# Reading a minibinder's interface with a Vibrio glycosyltransferase

Let's begin with the surface our binder covers: a helix face, a neighboring strand with an exposed backbone edge, and a hydrophobic patch bordered by charged side chains. It belongs to a glycosyltransferase from Vibrio, and the sequence may be just one domain of that enzyme.

Here is the target: MIENKKVAVVIPCYRVSSQIEKVIDRIPSYVDMIYGVDDCCDQQSGKLVEEKYPQELVCVIYNEKNQGVGGAVVSGYKKAIDDGMDIVVKLDGDN

And here is the starting minibinder, 84 residues long: QFIVYIELLGKNAKFTPKTKKDLKEIAEDIKKRGEILLINITNPDELEKNIKEALKLQRKAKKITVDIVPTKKPGGYKIIERFN

Predicted structure:
Amino acid sequence: MIENKKVAVVIPCYRVSSQIEKVIDRIPSYVDMIYGVDDCCDQQSGKLVEEKYPQELVCVIYNEKNQGVGGAVVSGYKKAIDDGMDIVVKLDGDN
Amino acid sequence: QFIVYIELLGKNAKFTPKTKKDLKEIAEDIKKRGEILLINITNPDELEKNIKEALKLQRKAKKITVDIVPTKKPGGYKIIERFN
Repeated sequence: MIENKKVAVVIPCYRVSSQIEKVIDRIPSYVDMIYGVDDCCDQQSGKLVEEKYPQELVCVIYNEKNQGVGGAVVSGYKKAIDDGMDIVVKLDGDN
Repeated sequence: QFIVYIELLGKNAKFTPKTKKDLKEIAEDIKKRGEILLINITNPDELEKNIKEALKLQRKAKKITVDIVPTKKPGGYKIIERFN
């Protein structure tokens, strides 16, 4: 939380299996939930994230079809809003 | 005046009929709730700074507007949340 606001980070996860851990590990502890969106990834990036991180910290969302970065972010955003988050931040998974 | 946005599309962005509908729904949710801040960040080290600056602008705003505008990248769109 920051200033009593719930903070969500949304990370598009398509072909980022080698990079996603470095990104998640740098996310500060005041972030209330990380939404990893597996956009029908052939590298199974979402499964990797689910196996390494507890569900209390990272929620993985699987798109049934690859919709591109925009569609992945939309999926994560909608889940964050439904979960009652106040602040939503998009963060790249491959940087 | 501060512009907060999500860049929902990169160089490989695709808009389908469902994605356009979902983008409009997000914009309506922002207008309805009045407290959702949308921030696009590439560096996790800048999260706190950008969030605090956006909250400062939100507290001062009398009006929040939300628009869907094209990006500089072809075929890309973003949501802009403005605190006036």

The binder's first helix lies against target V74, Y77 and K78. Its second strand and the following loop pair with target V88 and K90, while its second helix covers target I2, I87 and V89.

All structures and effects here come from comparing computer predictions, not from measurements. Each trial mutates the best design so far, which we call the reference. Residues are the binder's unless I assign them to the target.

## Trial 1: E35→I

As for E35→I, the binder ends up with better predicted binding. In the loop before the second strand, E35 forms a salt bridge with target K5 but sits near the negative charge of target D86. Isoleucine instead rests against target I81, so the gain plausibly comes from exchanging repulsion for hydrophobic contact. Elsewhere, F15 meets target G71, T16 meets target Q67, and D22 loses its salt bridge to target K78. This design becomes the reference.

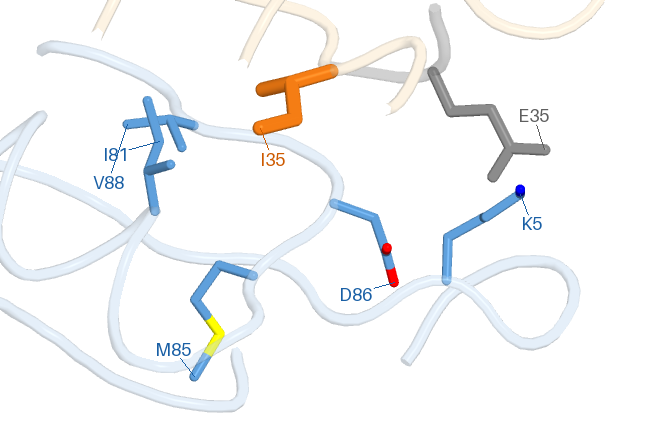
E35→I, with the old side chain gray, the new one orange, and target residues including K5, I81 and D86 blue. In every panel, a dashed line is a polar contact in that particular model; a bond that most other predictions lack is treated as absent in the text.

## Trial 2: I51→Y + L55→Y

I51→Y + L55→Y is predicted to be strongly unfavorable for binding. From the second helix, I51 covers target I2, V7, I87 and V89, and L55 covers target E3, K5 and I87. Y51 moves onto L55's former partners, Y55 finds no lasting contact, and the binder shifts. The rings may be too bulky here, though we cannot blame either alone. We keep the reference.

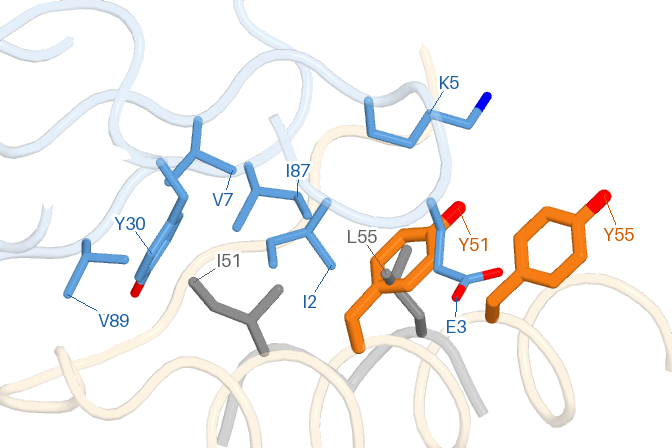
I51→Y + L55→Y among target residues including I2, E3, K5, I87 and V89.

## Trial 3: R59→K

The computed effect of R59→K on binding, judged against the reference, is neutral. Either side chain reaches from the second helix to form a salt bridge with target E3, suggesting that either positive group serves. R59 stays.

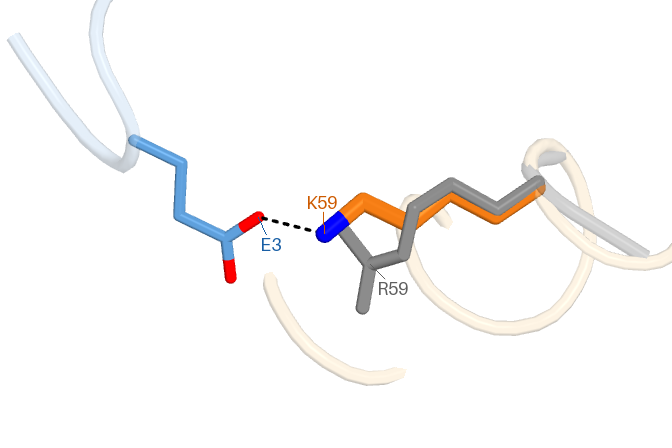
R59→K beside target E3.

## Trial 4: I51→V + L55→K

With I51→V + L55→K, the binder ends up binding worse in the model. The shorter valine keeps target I2 and I87 but loses target V7 and V89. Lysine keeps target E3 and I87 but loses target K5. Thinner hydrophobic coverage by the second helix is a likely cause, and we carry neither mutation forward.

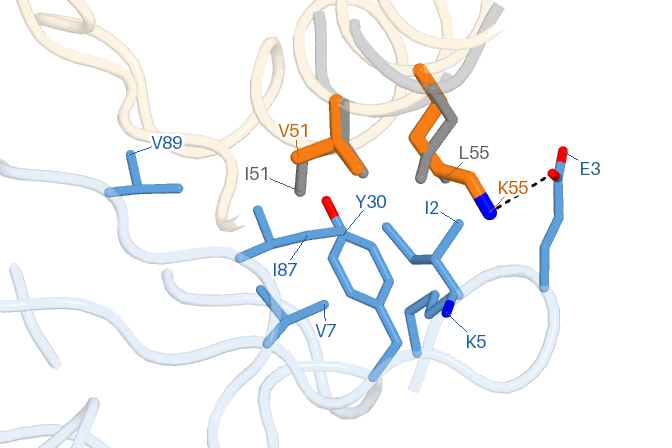
I51→V + L55→K with target residues including I2, K5, V7, I87 and V89.

## Trial 5: L23→I

L23→I is neutral for predicted binding. Both isomers lean from the first helix onto target V74, which seems indifferent to where the side chain branches. We keep L23.

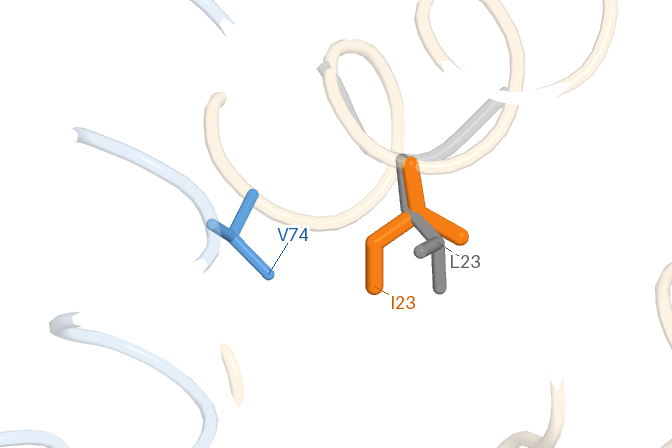
L23→I next to target V74.

## Trial 6: D29→N + I41→W

Judged against the reference, the modelled effect of D29→N + I41→W is neutral. In the first helix, asparagine still touches target I81 and removes a negative charge near target D82. In the loop after the second strand, tryptophan only grazes target V89 and L91, where isoleucine sits snugly. A gain and a loss may cancel, or neither may matter much. The reference stands.

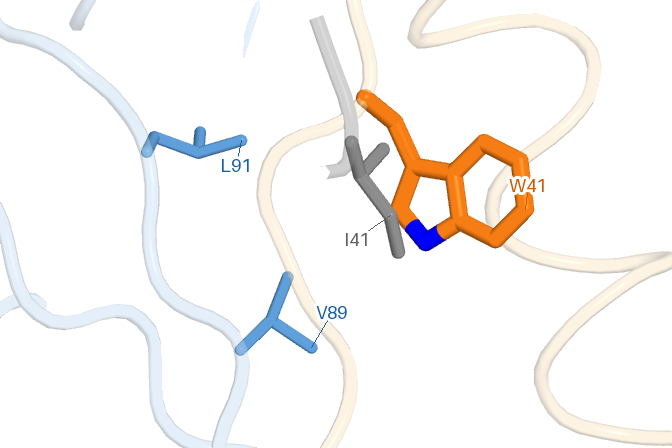
I41→W with target V89 and L91.

## Trial 7: T19→Q

As for T19→Q, the binder is expected to bind about as well as before. This first-helix position keeps its hydrogen bond to target Q67 but gives up target V74. The contacts that F15 and T16 gained earlier also vanish, so they appear dispensable. The reference is unchanged.

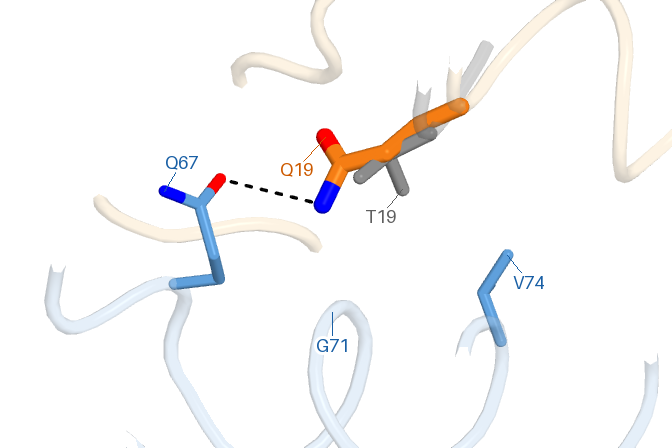
T19→Q near target Q67, G71 and V74.

## Trial 8: L8→A

L8→A is computed to be neutral for binding. L8, on the first strand, lies against target G70, whereas alanine makes no persistent contact. That contact probably contributes little, and L8 remains.

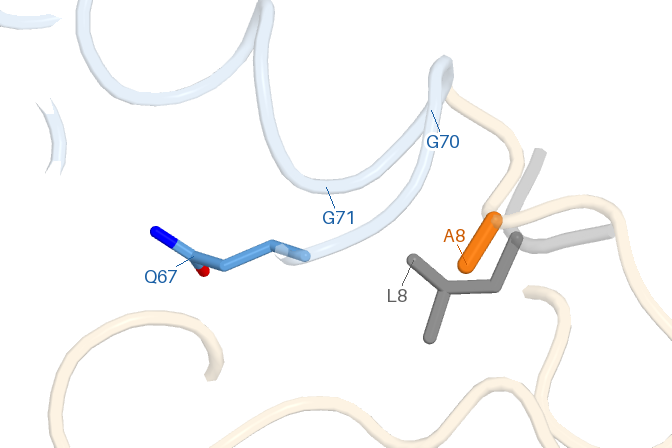
L8→A with target Q67, G70 and G71.

## Trial 9: E7→L + I35→E

The predicted effect of E7→L + I35→E on binding is a large reduction from the reference. On the first strand, E7 only brushes target G70, while leucine settles against target G70, V73 and V74. Meanwhile, position 35 leaves target I81 and returns to its salt bridge with target K5, close to target D86. Our first trial makes that reversal the likely culprit, although L7 may contribute. We discard both.

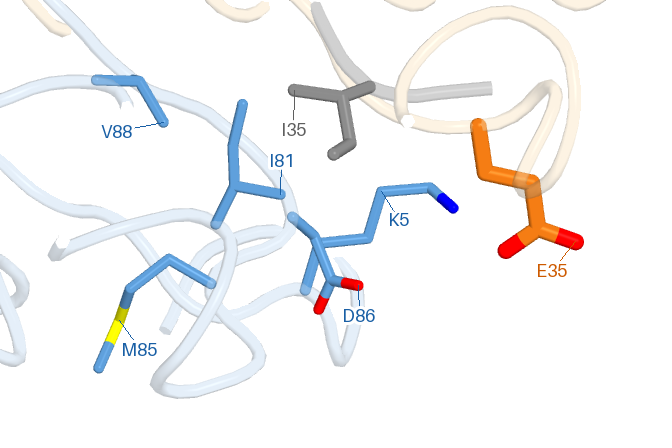
I35→E among target K5, I81, M85, D86 and V88.

## Trial 10: L38→V + L55→G

With L38→V + L55→G, the binder ends up with weaker predicted binding. On the second strand, valine preserves the backbone hydrogen bonds to target V88 and K90 and the contact with target V89. Glycine at 55 abandons target E3, K5 and I87, and it generally destabilizes helices. That makes G55 the stronger suspect, though the pair does not isolate it. Neither is kept.

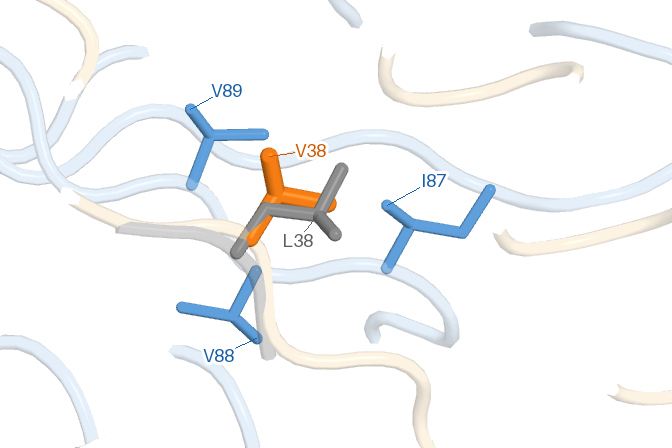
L38→V alongside target I87, V88 and V89.

## Trial 11: A13→G + D22→L

A13→G + D22→L is neutral for binding in the model. Loop residue 13 loses a glancing contact with target Q67, while K11 gains a backbone hydrogen bond there. In the first helix, L22 retains target K78 and adds target V74. The added contacts bring no clear benefit, so the reference holds.

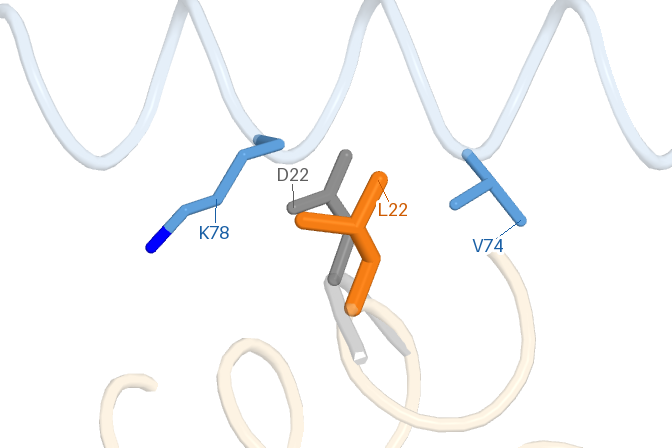
D22→L facing target V74 and K78.

## Trial 12: D45→E

The expected effect of D45→E on binding, relative to the reference, is neutral. Near the start of the second helix, either acid forms a salt bridge with target R26, whose flexible side chain presumably accommodates the extra length. D45 stays.

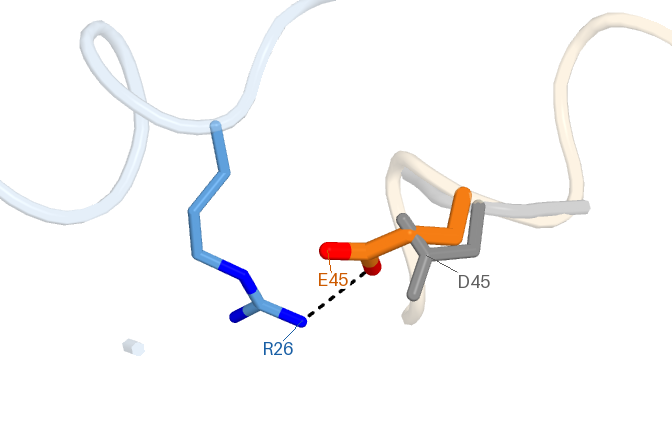
D45→E beside target R26.

## Trial 13: D29→V

As for D29→V, predicted binding ends up about where it was. Valine maintains the first helix's contact with target I81 and removes the like charge near target D82. Together with the earlier asparagine, this suggests that the repulsion here costs little. We keep D29.

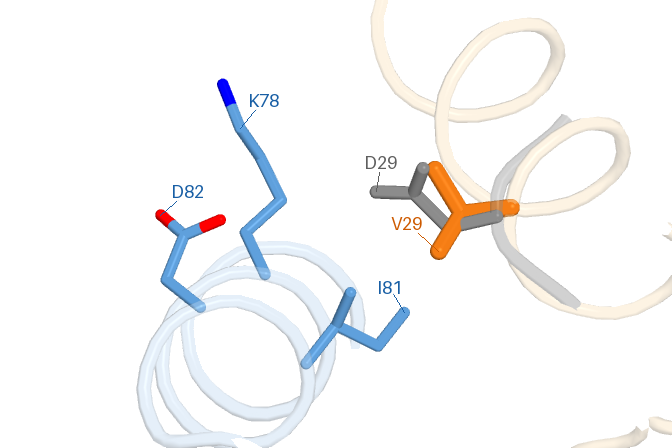
D29→V with target K78, I81 and D82.

## Trial 14: T19→S + L55→K

T19→S + L55→K is highly unfavorable for computed binding. Serine loses both the hydrogen bond to target Q67 and the contact with target V74. Lysine still touches target I87 and even forms a salt bridge with target E3, but loses target K5. Every replacement of L55 so far accompanies a decline, which suggests that leucine matters, though S19 may share the blame. Both are dropped.

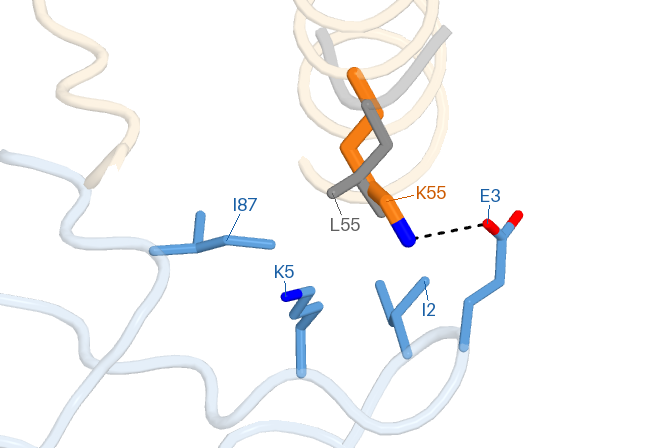
L55→K among target I2, E3, K5 and I87.

## Trial 15: I35→V

Against the reference, the effect of I35→V is a reduction in predicted binding. Valine still touches target I81, and nearby R33 gains a hydrogen bond to the backbone of target G84. The F15 and T16 contacts disappear, but they do so in neutral trials too. The contacts therefore leave this result unexplained; perhaps isoleucine's extra carbon fills the space better. I35 remains.

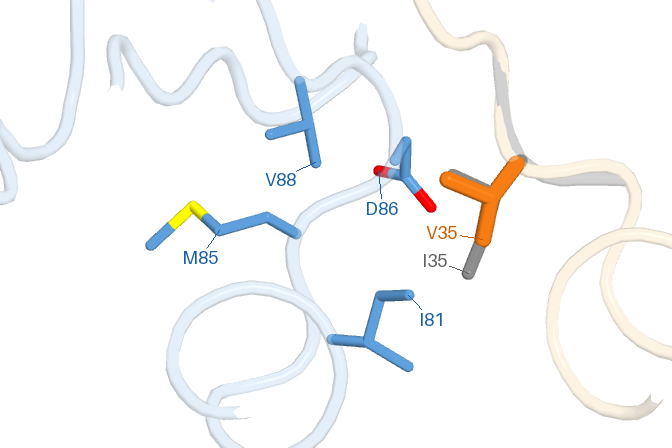
I35→V near target I81, M85, D86 and V88.

## Trial 16: L8→M

L8→M is predicted to be neutral for binding. This first-strand side chain moves from target G70 to target V74, while I26 loses its own contact with that valine. With alanine also tolerated, position 8 looks permissive. The reference stays.

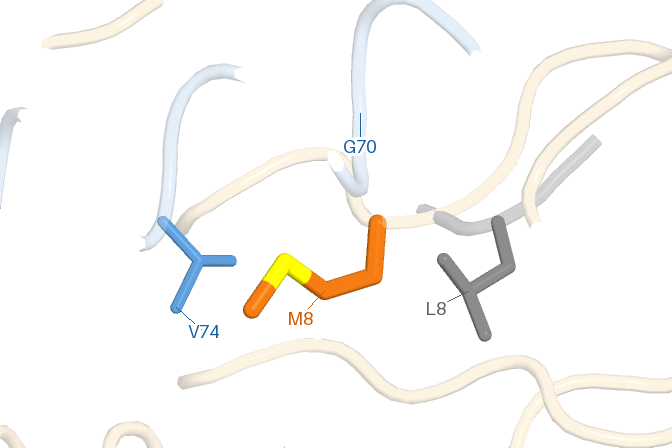
L8→M with target G70 and V74, the old binder overlaid on the new pose.

## Trial 17: T19→Q + I39→G

With T19→Q + I39→G, the binder ends up binding better in the model. Q19 again keeps the hydrogen bond to target Q67 and loses target V74. Just past the second strand, I39 presses against target K90, whereas glycine only skims target Y77 and K90. Nearby, however, I41 gains a backbone hydrogen bond with target D92.

Because T19→Q alone is neutral, the gain points to glycine, at least in the company of Q19. Its flexibility may let the loop extend the backbone pairing. Both mutations enter the new reference.

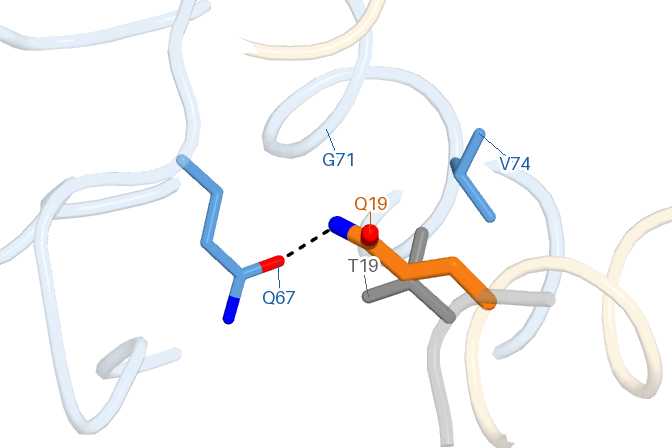
T19→Q beside target Q67, G71 and V74.

## Trial 18: I36→F + G39→W

The computed effect of I36→F + G39→W on binding, judged against the new reference, is a large reduction. On the second strand, phenylalanine preserves the backbone hydrogen bonds to target D86 and V88 and the contact with target I87. Tryptophan lies against target V73 and K90, making fuller contact than glycine. These contacts do not explain the decline, though crowding or lost loop flexibility could. We keep neither.

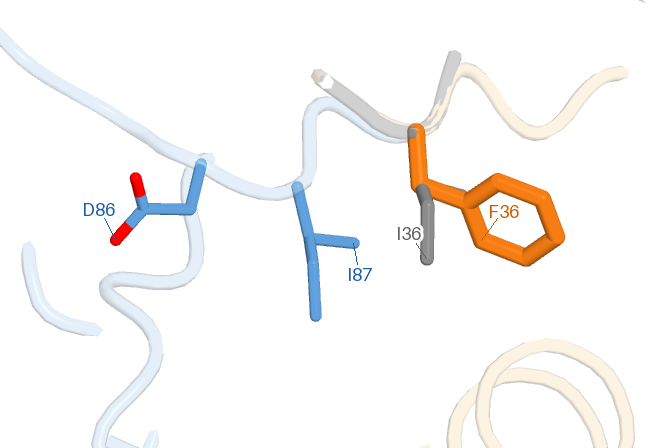
I36→F with target D86 and I87.

## Trial 19: I6→L + L9→K

As for I6→L + L9→K, the binder is predicted to bind about as well as before. Neither original residue holds a stable target contact in the reference. On the first strand, L6 now reaches target G70 and V73. In the adjoining loop, K9 touches target Q67 and G68 and forms a backbone hydrogen bond with the former. Once again, extra contact in this region seems to add little, and the reference stands.

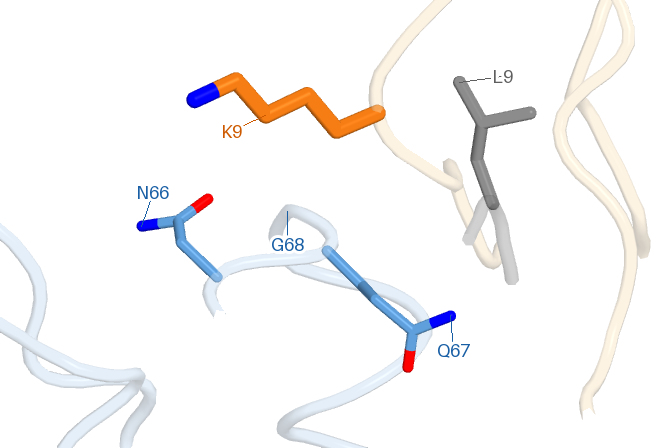
L9→K with target N66, Q67 and G68, the old binder overlaid on the new pose.

## The design with T19→Q + E35→I + I39→G

The best design overall carries these three mutations. Its predicted binding is far better than the starting design's, and its interface is modelled with confidence.

Here is its sequence: QFIVYIELLGKNAKFTPKQKKDLKEIAEDIKKRGIILLGNITNPDELEKNIKEALKLQRKAKKITVDIVPTKKPGGYKIIERFN

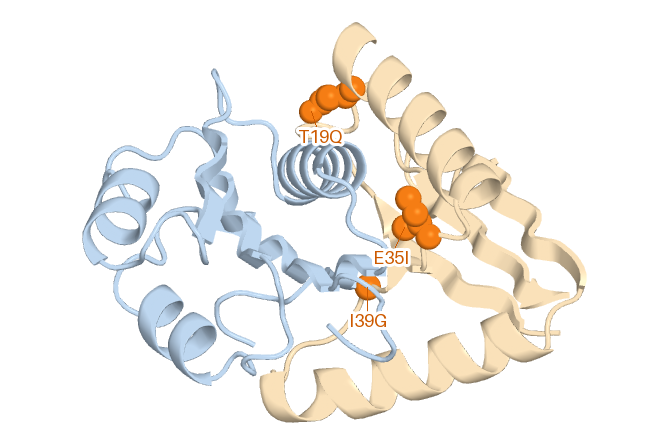
The whole final complex, with the target pale blue, the binder pale orange, and the changes T19→Q + E35→I + I39→G as orange spheres.

## What this target wants from a binder

The predictions favor backbone pairing along the target's exposed strand and the loops at either end: I36 with target D86 and V88, L38 with target V88 and K90, and I41 with target D92. Just before that stretch, they favor isoleucine at 35 against target I81, over either glutamate or the smaller valine. Within it, they favor glycine at 39, seen here alongside Q19.

On the second helix, they favor medium-sized aliphatic side chains, with I51 and L55 covering the patch around target I87, although this evidence comes from paired mutations. At the rim, either acid at 45 suits target R26, and arginine or lysine at 59 suits target E3. The first helix supplies hydrophobic contact through L23 and I26, a salt bridge from E25 to target K78, and a polar side chain at 19 that reaches target Q67.

Finally, the predictions argue against an acid at 35 beside target D86, against aromatic pairs at 51 and 55 or at 36 and 39, and against trading L55 for lysine or glycine. They offer little reward for simply adding contacts from the first strand and its adjoining loop.